# Tuning a nanobody against a ubiquitin-like domain-containing protein

The target, a ubiquitin-like domain-containing protein from Opisthokonta (possibly a single domain): MSAMEVLVNDRTGRKARIKCNSDDTIGDLKKLIAAQIGTQADRIVLKKWNSILKNQIMLQDYEISDGQSLELYYS

The starting nanobody, numbered sequentially rather than by an antibody scheme: EVQLVESGGGLVQAGESLRLSCAASGSIANALSVGWYRQPPGKQREGVAAIFRSGVILYAESVKGRFAISKANAKNTVYLQMNSLRPEDTAVYYCKVGYRRATYWGQGTQVTVSS

All structures and binding changes here are computed predictions, so experiments might tell a different story.

## CDR2 and the target's Trp49 and Tyr62

Q: What does V56L, in the nanobody's CDR2, do to the starting design?

A: Computed binding goes down. The binder's Val56 rests against the target's Ile57 and Tyr62, while the leucine variant has no reliable placement. Leucine is also hydrophobic, but it is longer and branches farther out, so shape may matter here. Val56 stays.

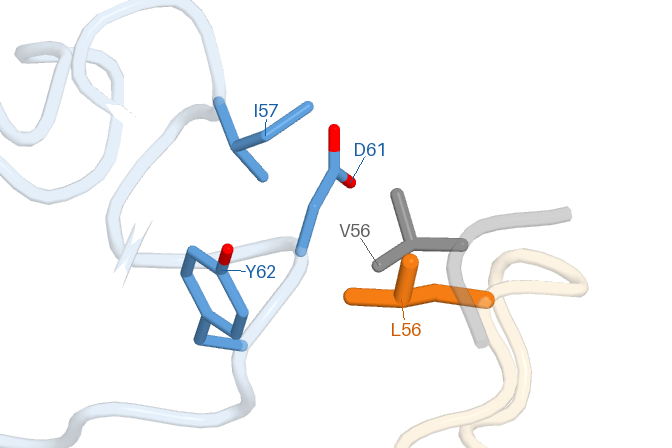
V56L, with the old side chain in gray, the new one in orange and the target's Ile57, Asp61 and Tyr62 in blue. In every panel, a dashed line is a polar contact in that particular model; the discussion ignores those that don't recur across predictions.

Q: How does the CDR2 pair A50L/Y59H fare?

A: It sends computed binding down and is dropped. Originally, the binder's Ala50 touches target Trp49, and its Tyr59 makes a backbone hydrogen bond to target Ser51. The variant's position is uncertain. Leucine may crowd the tryptophan, but this trial cannot separate the two mutations.

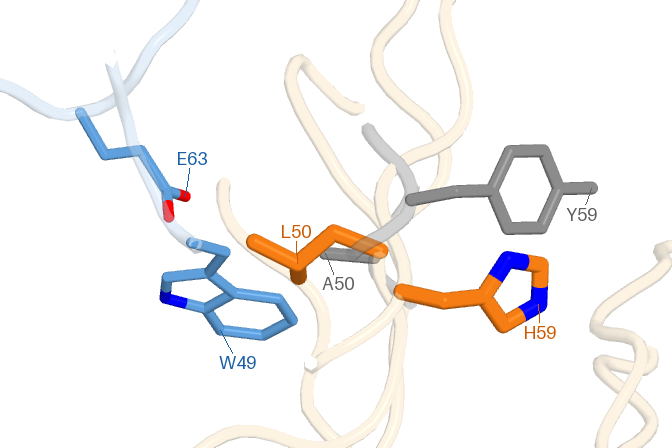
A50L/Y59H with the target's Trp49 and Glu63.

Q: What about F52W/L58F, also in CDR2?

A: Computed binding goes down sharply. The binder's Phe52 lies against target Asp61, Tyr62 and Glu63, and its Leu58 against target Lys48, Trp49 and Tyr62. With both enlarged, no convincing complex emerges. Crowding at either site is plausible, and neither mutation is kept.

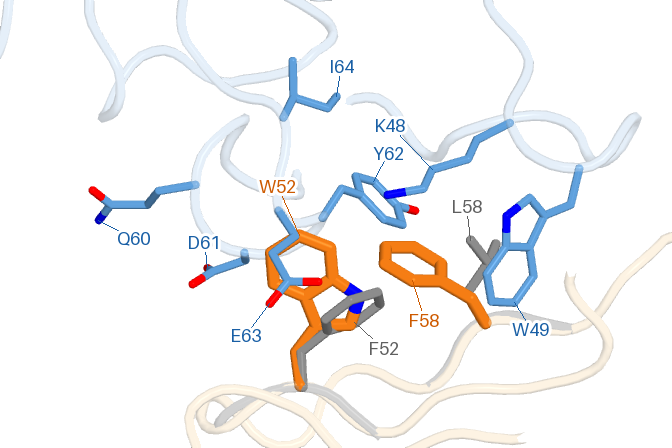
F52W/L58F overlaid on the earlier pose, with target residues including Lys48, Trp49, Asp61, Tyr62 and Glu63.

Q: What happens with Y59R?

A: Computed binding goes down, so the tyrosine stays. The binder's Tyr59 bonds to target Ser51 through the backbone, which arginine could in principle do too. Yet the variant cannot be placed with confidence, and that contact does not explain why.

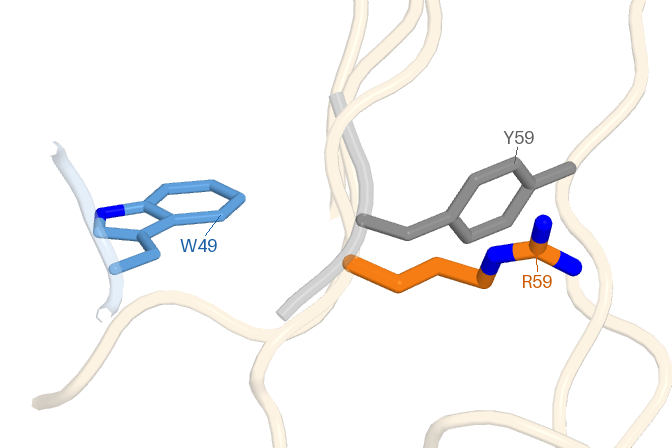
Y59R with the target's Trp49.

Q: Where does V56A/L58Y lead?

A: Computed binding goes a long way down, and the pair is discarded. Alanine trims the side chain that meets target Ile57 and Tyr62, while tyrosine replaces the leucine beside target Lys48, Trp49 and Tyr62. The new contacts are uncertain, so lost packing, added bulk or both could be responsible.

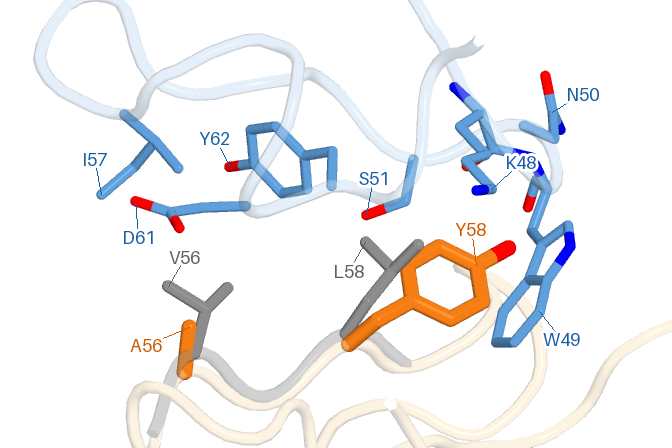
V56A/L58Y overlaid on the earlier pose, with target residues including Lys48, Trp49, Ile57 and Tyr62.

Q: What is the effect of Y59F?

A: Computed binding goes down. Phenylalanine removes only the hydroxyl of the binder's Tyr59, which the backbone bond to target Ser51 should not need, but the complex becomes uncertain. The contacts offer no clear reason. Tyr59 remains.

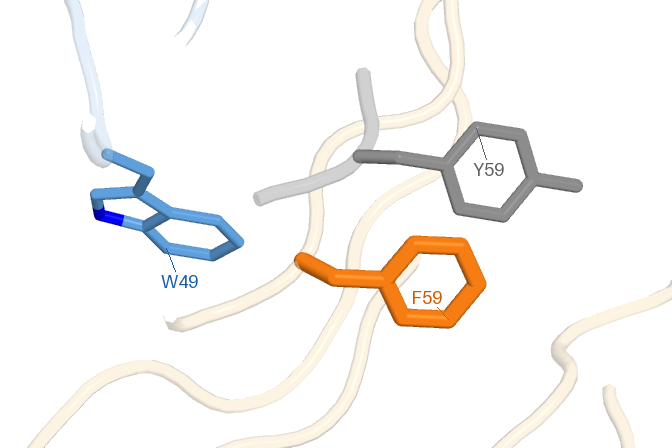
Y59F with the target's Trp49.

Q: How does L58T compare with the starting design?

A: Its computed binding goes down, and Leu58 is retained. The leucine nestles against target Lys48, Trp49 and Tyr62, whereas threonine yields no dependable arrangement. A shorter, more polar side chain probably covers those rings and the lysine's carbon chain less well.

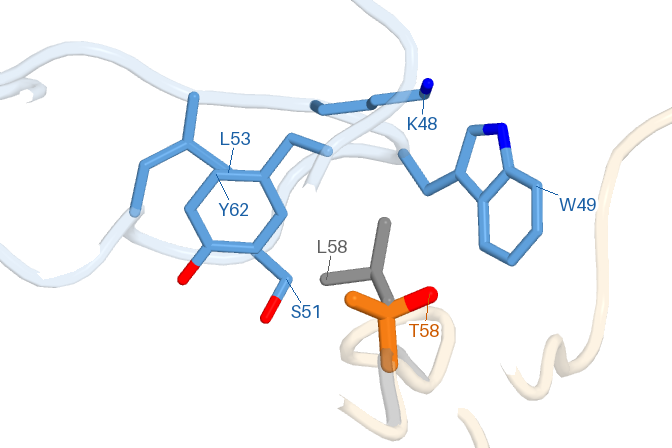
L58T overlaid on the earlier pose, with the target's Lys48, Trp49, Ser51, Leu53 and Tyr62.

Q: What does F52Y do?

A: It takes computed binding down. Tyrosine adds a hydroxyl to the binder ring that meets target Asp61, Tyr62 and Glu63, and the variant's placement is unclear. The extra polar group may be hard to accommodate. The starting nanobody is still the best design so far.

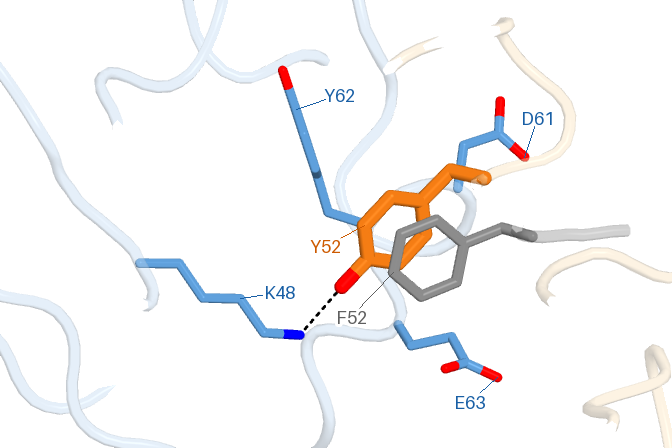
F52Y with the target's Lys48, Asp61, Tyr62 and Glu63.

## CDR3 and the target's Glu63

Q: What comes of K96R/G98S, in CDR3?

A: Computed binding goes up, making this the best design so far. Neither Lys96 nor Gly98 of the binder holds a steady contact with the target. Now Arg96 forms a salt bridge with target Glu63 and Ser98 grazes the same residue, although the binder's Ser54 loses its packing against target Asp61. Arginine's longer reach and forked, charged tip suit a carboxylate and may explain the gain, but the two mutations arrive together.

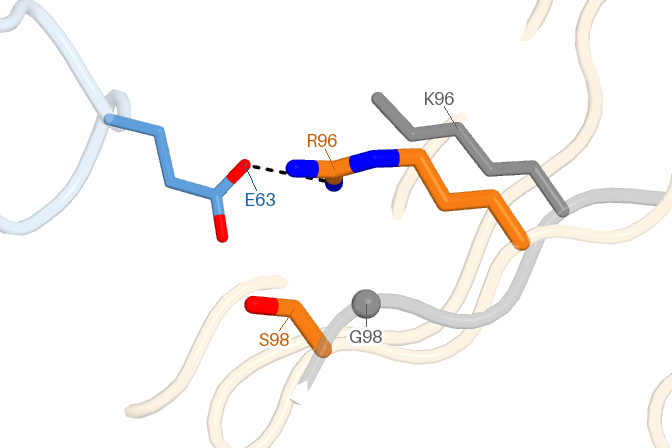
K96R/G98S with the target's Glu63.

Q: How does this new design respond to R96Q?

A: Computed binding goes down steeply, so Arg96 is carried forward. Glutamine can make hydrogen bonds but has no charge for a salt bridge with target Glu63, and the variant lacks a trustworthy pose. Since the original lysine makes no steady contact, both charge and geometry probably count.

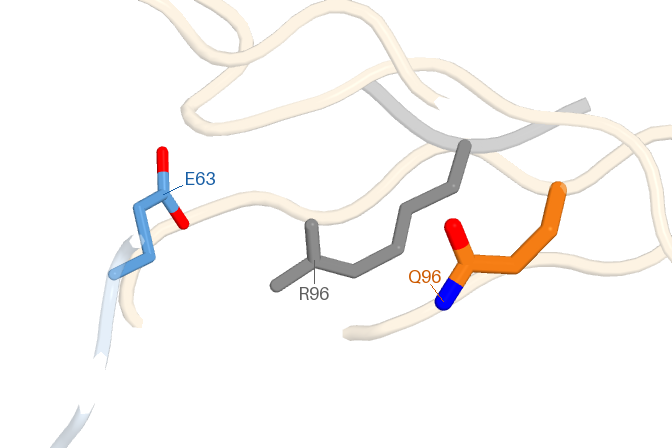
R96Q with the target's Glu63.

## CDR1 and CDR2 around the target's Trp49 and Glu63

Q: What does L58Y do as a single mutation?

A: Computed binding goes far down. The binder's Leu58 fits against target Lys48, Trp49 and Tyr62, but with tyrosine no clear complex is predicted. Taken with the threonine result, this suggests a site suited to a medium-sized aliphatic side chain. Leucine stays.

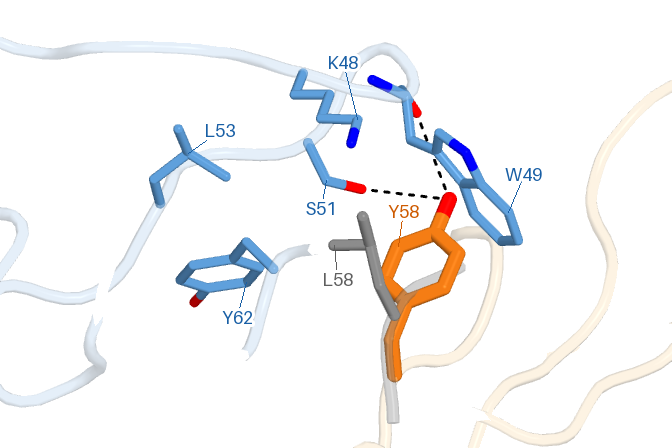
L58Y with the target's Lys48, Trp49, Ser51, Leu53 and Tyr62.

Q: And S33I, in CDR1?

A: Down goes computed binding, by a wide margin. The binder's Ser33 hydrogen-bonds to target Glu63, while the isoleucine variant cannot be positioned reliably. A bulky hydrocarbon with no hydroxyl is probably a poor neighbor for that carboxylate. Ser33 is kept.

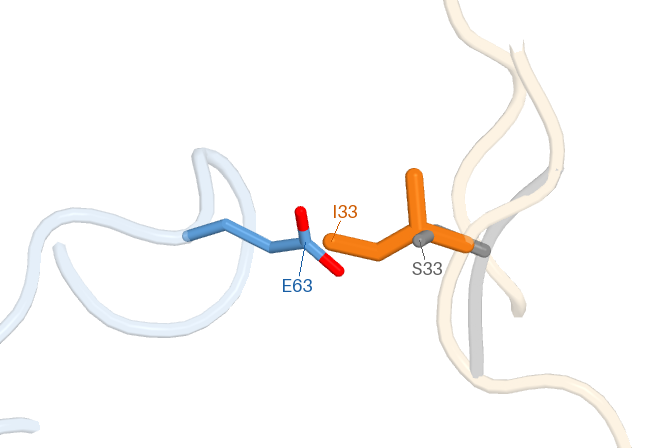
S33I overlaid on the earlier pose, with the target's Glu63.

Q: What follows from A50W, in CDR2?

A: Computed binding goes down heavily, and the mutation is set aside. The binder's Ala50 meets target Trp49 with a side chain that is just a methyl group. Tryptophan probably needs much more room, though the variant's structure is too uncertain to show a specific clash.

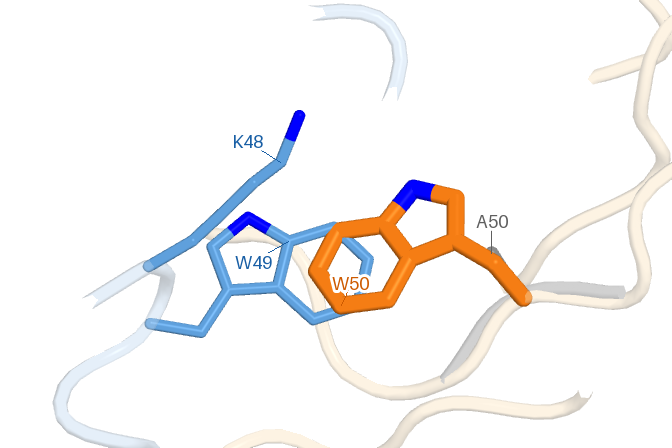
A50W overlaid on the earlier pose, with the target's Lys48 and Trp49.

## CDR2 and CDR3 along the target's Trp49, Asp61 and Glu63

Q: How does S54Q, in CDR2, turn out?

A: Computed binding goes up, and the mutation joins the best design so far. The binder's Ser54 only brushes target Asp61 at this stage, whereas Gln54 lies against it. The binder's Arg53 also gains contact with Asp61, and its Phe52 trades Asp61 for target Lys48 and Trp49. The longer polar side chain seems to help both directly and by resettling the loop.

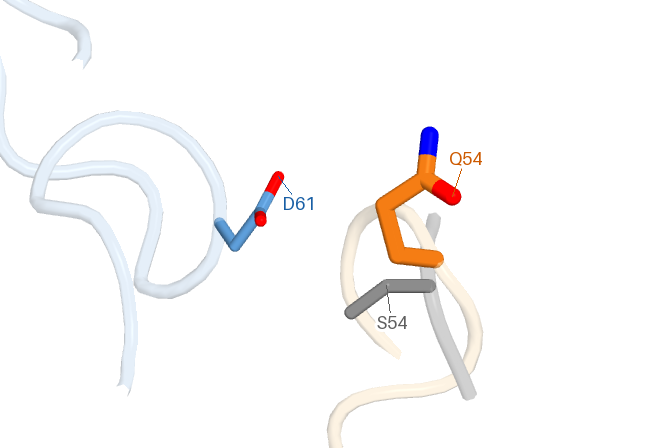
S54Q with the target's Asp61.

Q: What does A50S change?

A: Computed binding goes down sharply, so Ala50 stays. Alanine and serine both sit against target Trp49, so the contacts alone do not explain the loss. A hydroxyl may be costly to bury beside that ring. Together with the tryptophan trial, this suggests the position needs to be both small and nonpolar.

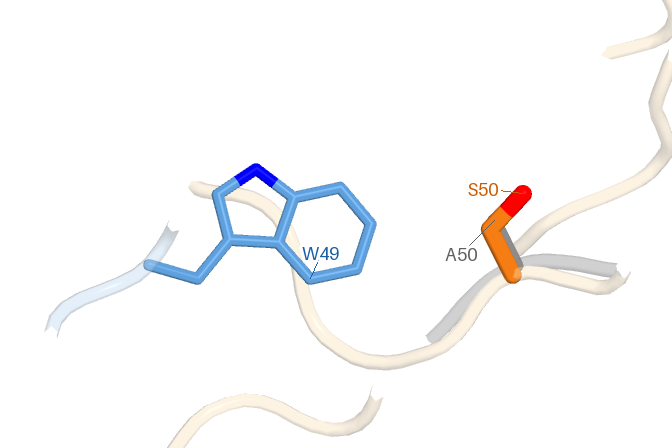
A50S with the target's Trp49.

Q: What happens with S98K, in CDR3?

A: Computed binding goes up a great deal, and this becomes the best design so far. Like the serine it replaces, Lys98 only skims target Glu63. The contact changes lie elsewhere: the binder's Arg53 gains a salt bridge with target Asp61, and its Phe52 loses contact with target Lys48. Extra positive charge may suit this acidic stretch, but the lysine's own contacts do not account for so large a gain.

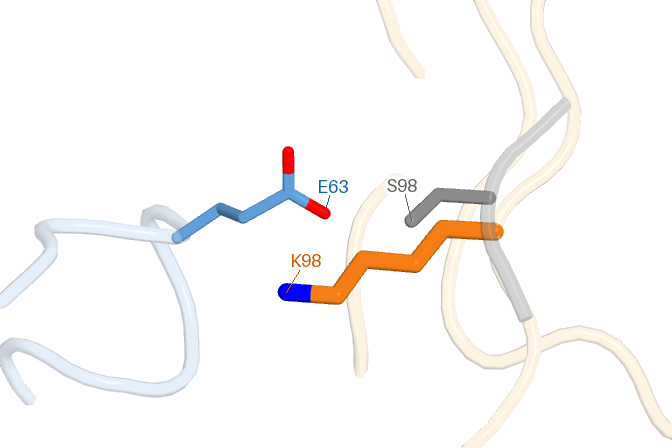
S98K with the target's Glu63.

Q: What is the result of R53I, in CDR2?

A: Computed binding goes down by a lot. The binder's Arg53 lies along target Gln60 and Asp61 and forms a salt bridge with the latter, while Ile53 hardly reaches Asp61. Losing both length and charge is the likely cause, and the arginine is retained.

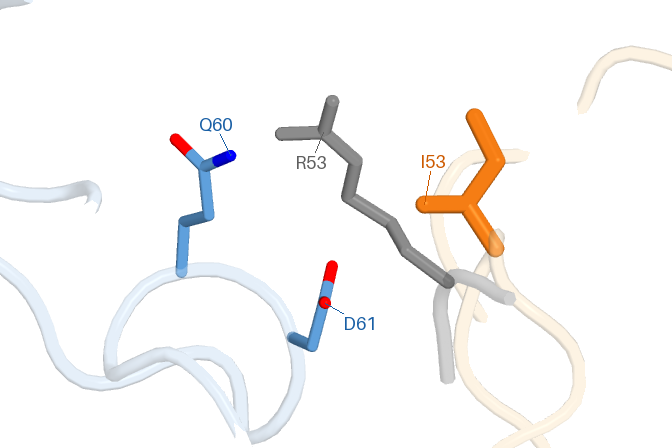
R53I with the target's Gln60 and Asp61.

Q: How does F52Y behave in the present design?

A: It drives computed binding far down and is not kept. The binder's Phe52 contacts target Trp49, Tyr62 and Glu63. Tyr52 keeps the last two, touches target Asp61 and adds a hydrogen bond to target Lys48, but gives up Trp49. The binder's Arg53 and Gln54 also lose their packing against Asp61. The new hydrogen bond apparently cannot repay the disturbance around it.

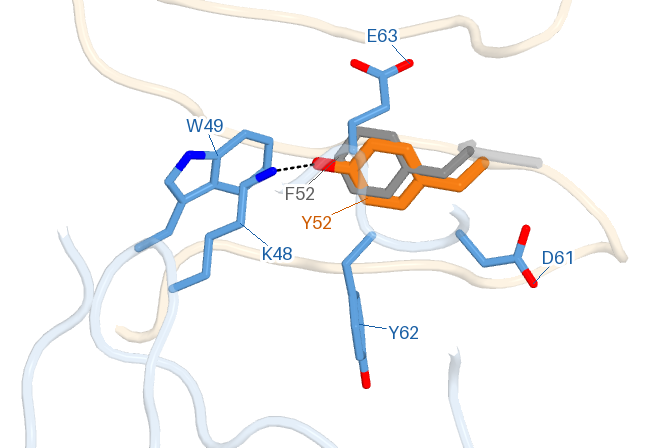
F52Y with the target's Lys48, Trp49, Asp61, Tyr62 and Glu63.

## The whole interface

The best design overall carries S54Q/K96R/G98K. Its computed binding is far above that of the starting nanobody, and its interface is predicted with confidence.

Its sequence: EVQLVESGGGLVQAGESLRLSCAASGSIANALSVGWYRQPPGKQREGVAAIFRQGVILYAESVKGRFAISKANAKNTVYLQMNSLRPEDTAVYYCRVKYRRATYWGQGTQVTVSS

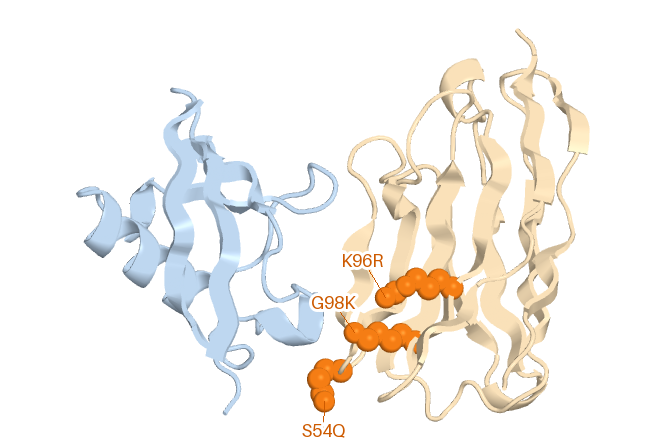
The whole final complex, with the target in pale blue, the binder in pale orange and the side chains that differ from the start as orange spheres.

So what does this target want from a binder? Around its acidic Asp61 and Glu63, the predictions favor positive and polar side chains. The binder's Arg53 and Arg96 supply the respective salt bridges, Ser33 hydrogen-bonds to Glu63, and Gln54 rests against Asp61. Lysine is favored at binder position 98 despite little direct contact.

Around the target's Trp49 and Tyr62, the predictions favor closely fitted nonpolar side chains on the binder: a tiny Ala50, an unadorned ring at Phe52, a compact Val56 and a medium-sized Leu58. The binder's Tyr59 and framework Glu61 hold the target's Trp49 loop through backbone hydrogen bonds, and framework Tyr37 leans on Trp49 itself, though neither framework position is varied in these trials.

The changes to avoid, by these predictions, are added bulk at binder positions 50, 56 and 58, a hydroxyl at 50, 52 or 58, a bulky hydrophobic residue at 33, replacement of Tyr59, and loss of the charge on Arg53 or Arg96. The favored design keeps its nonpolar packing and builds up positive charge opposite the target's acidic residues.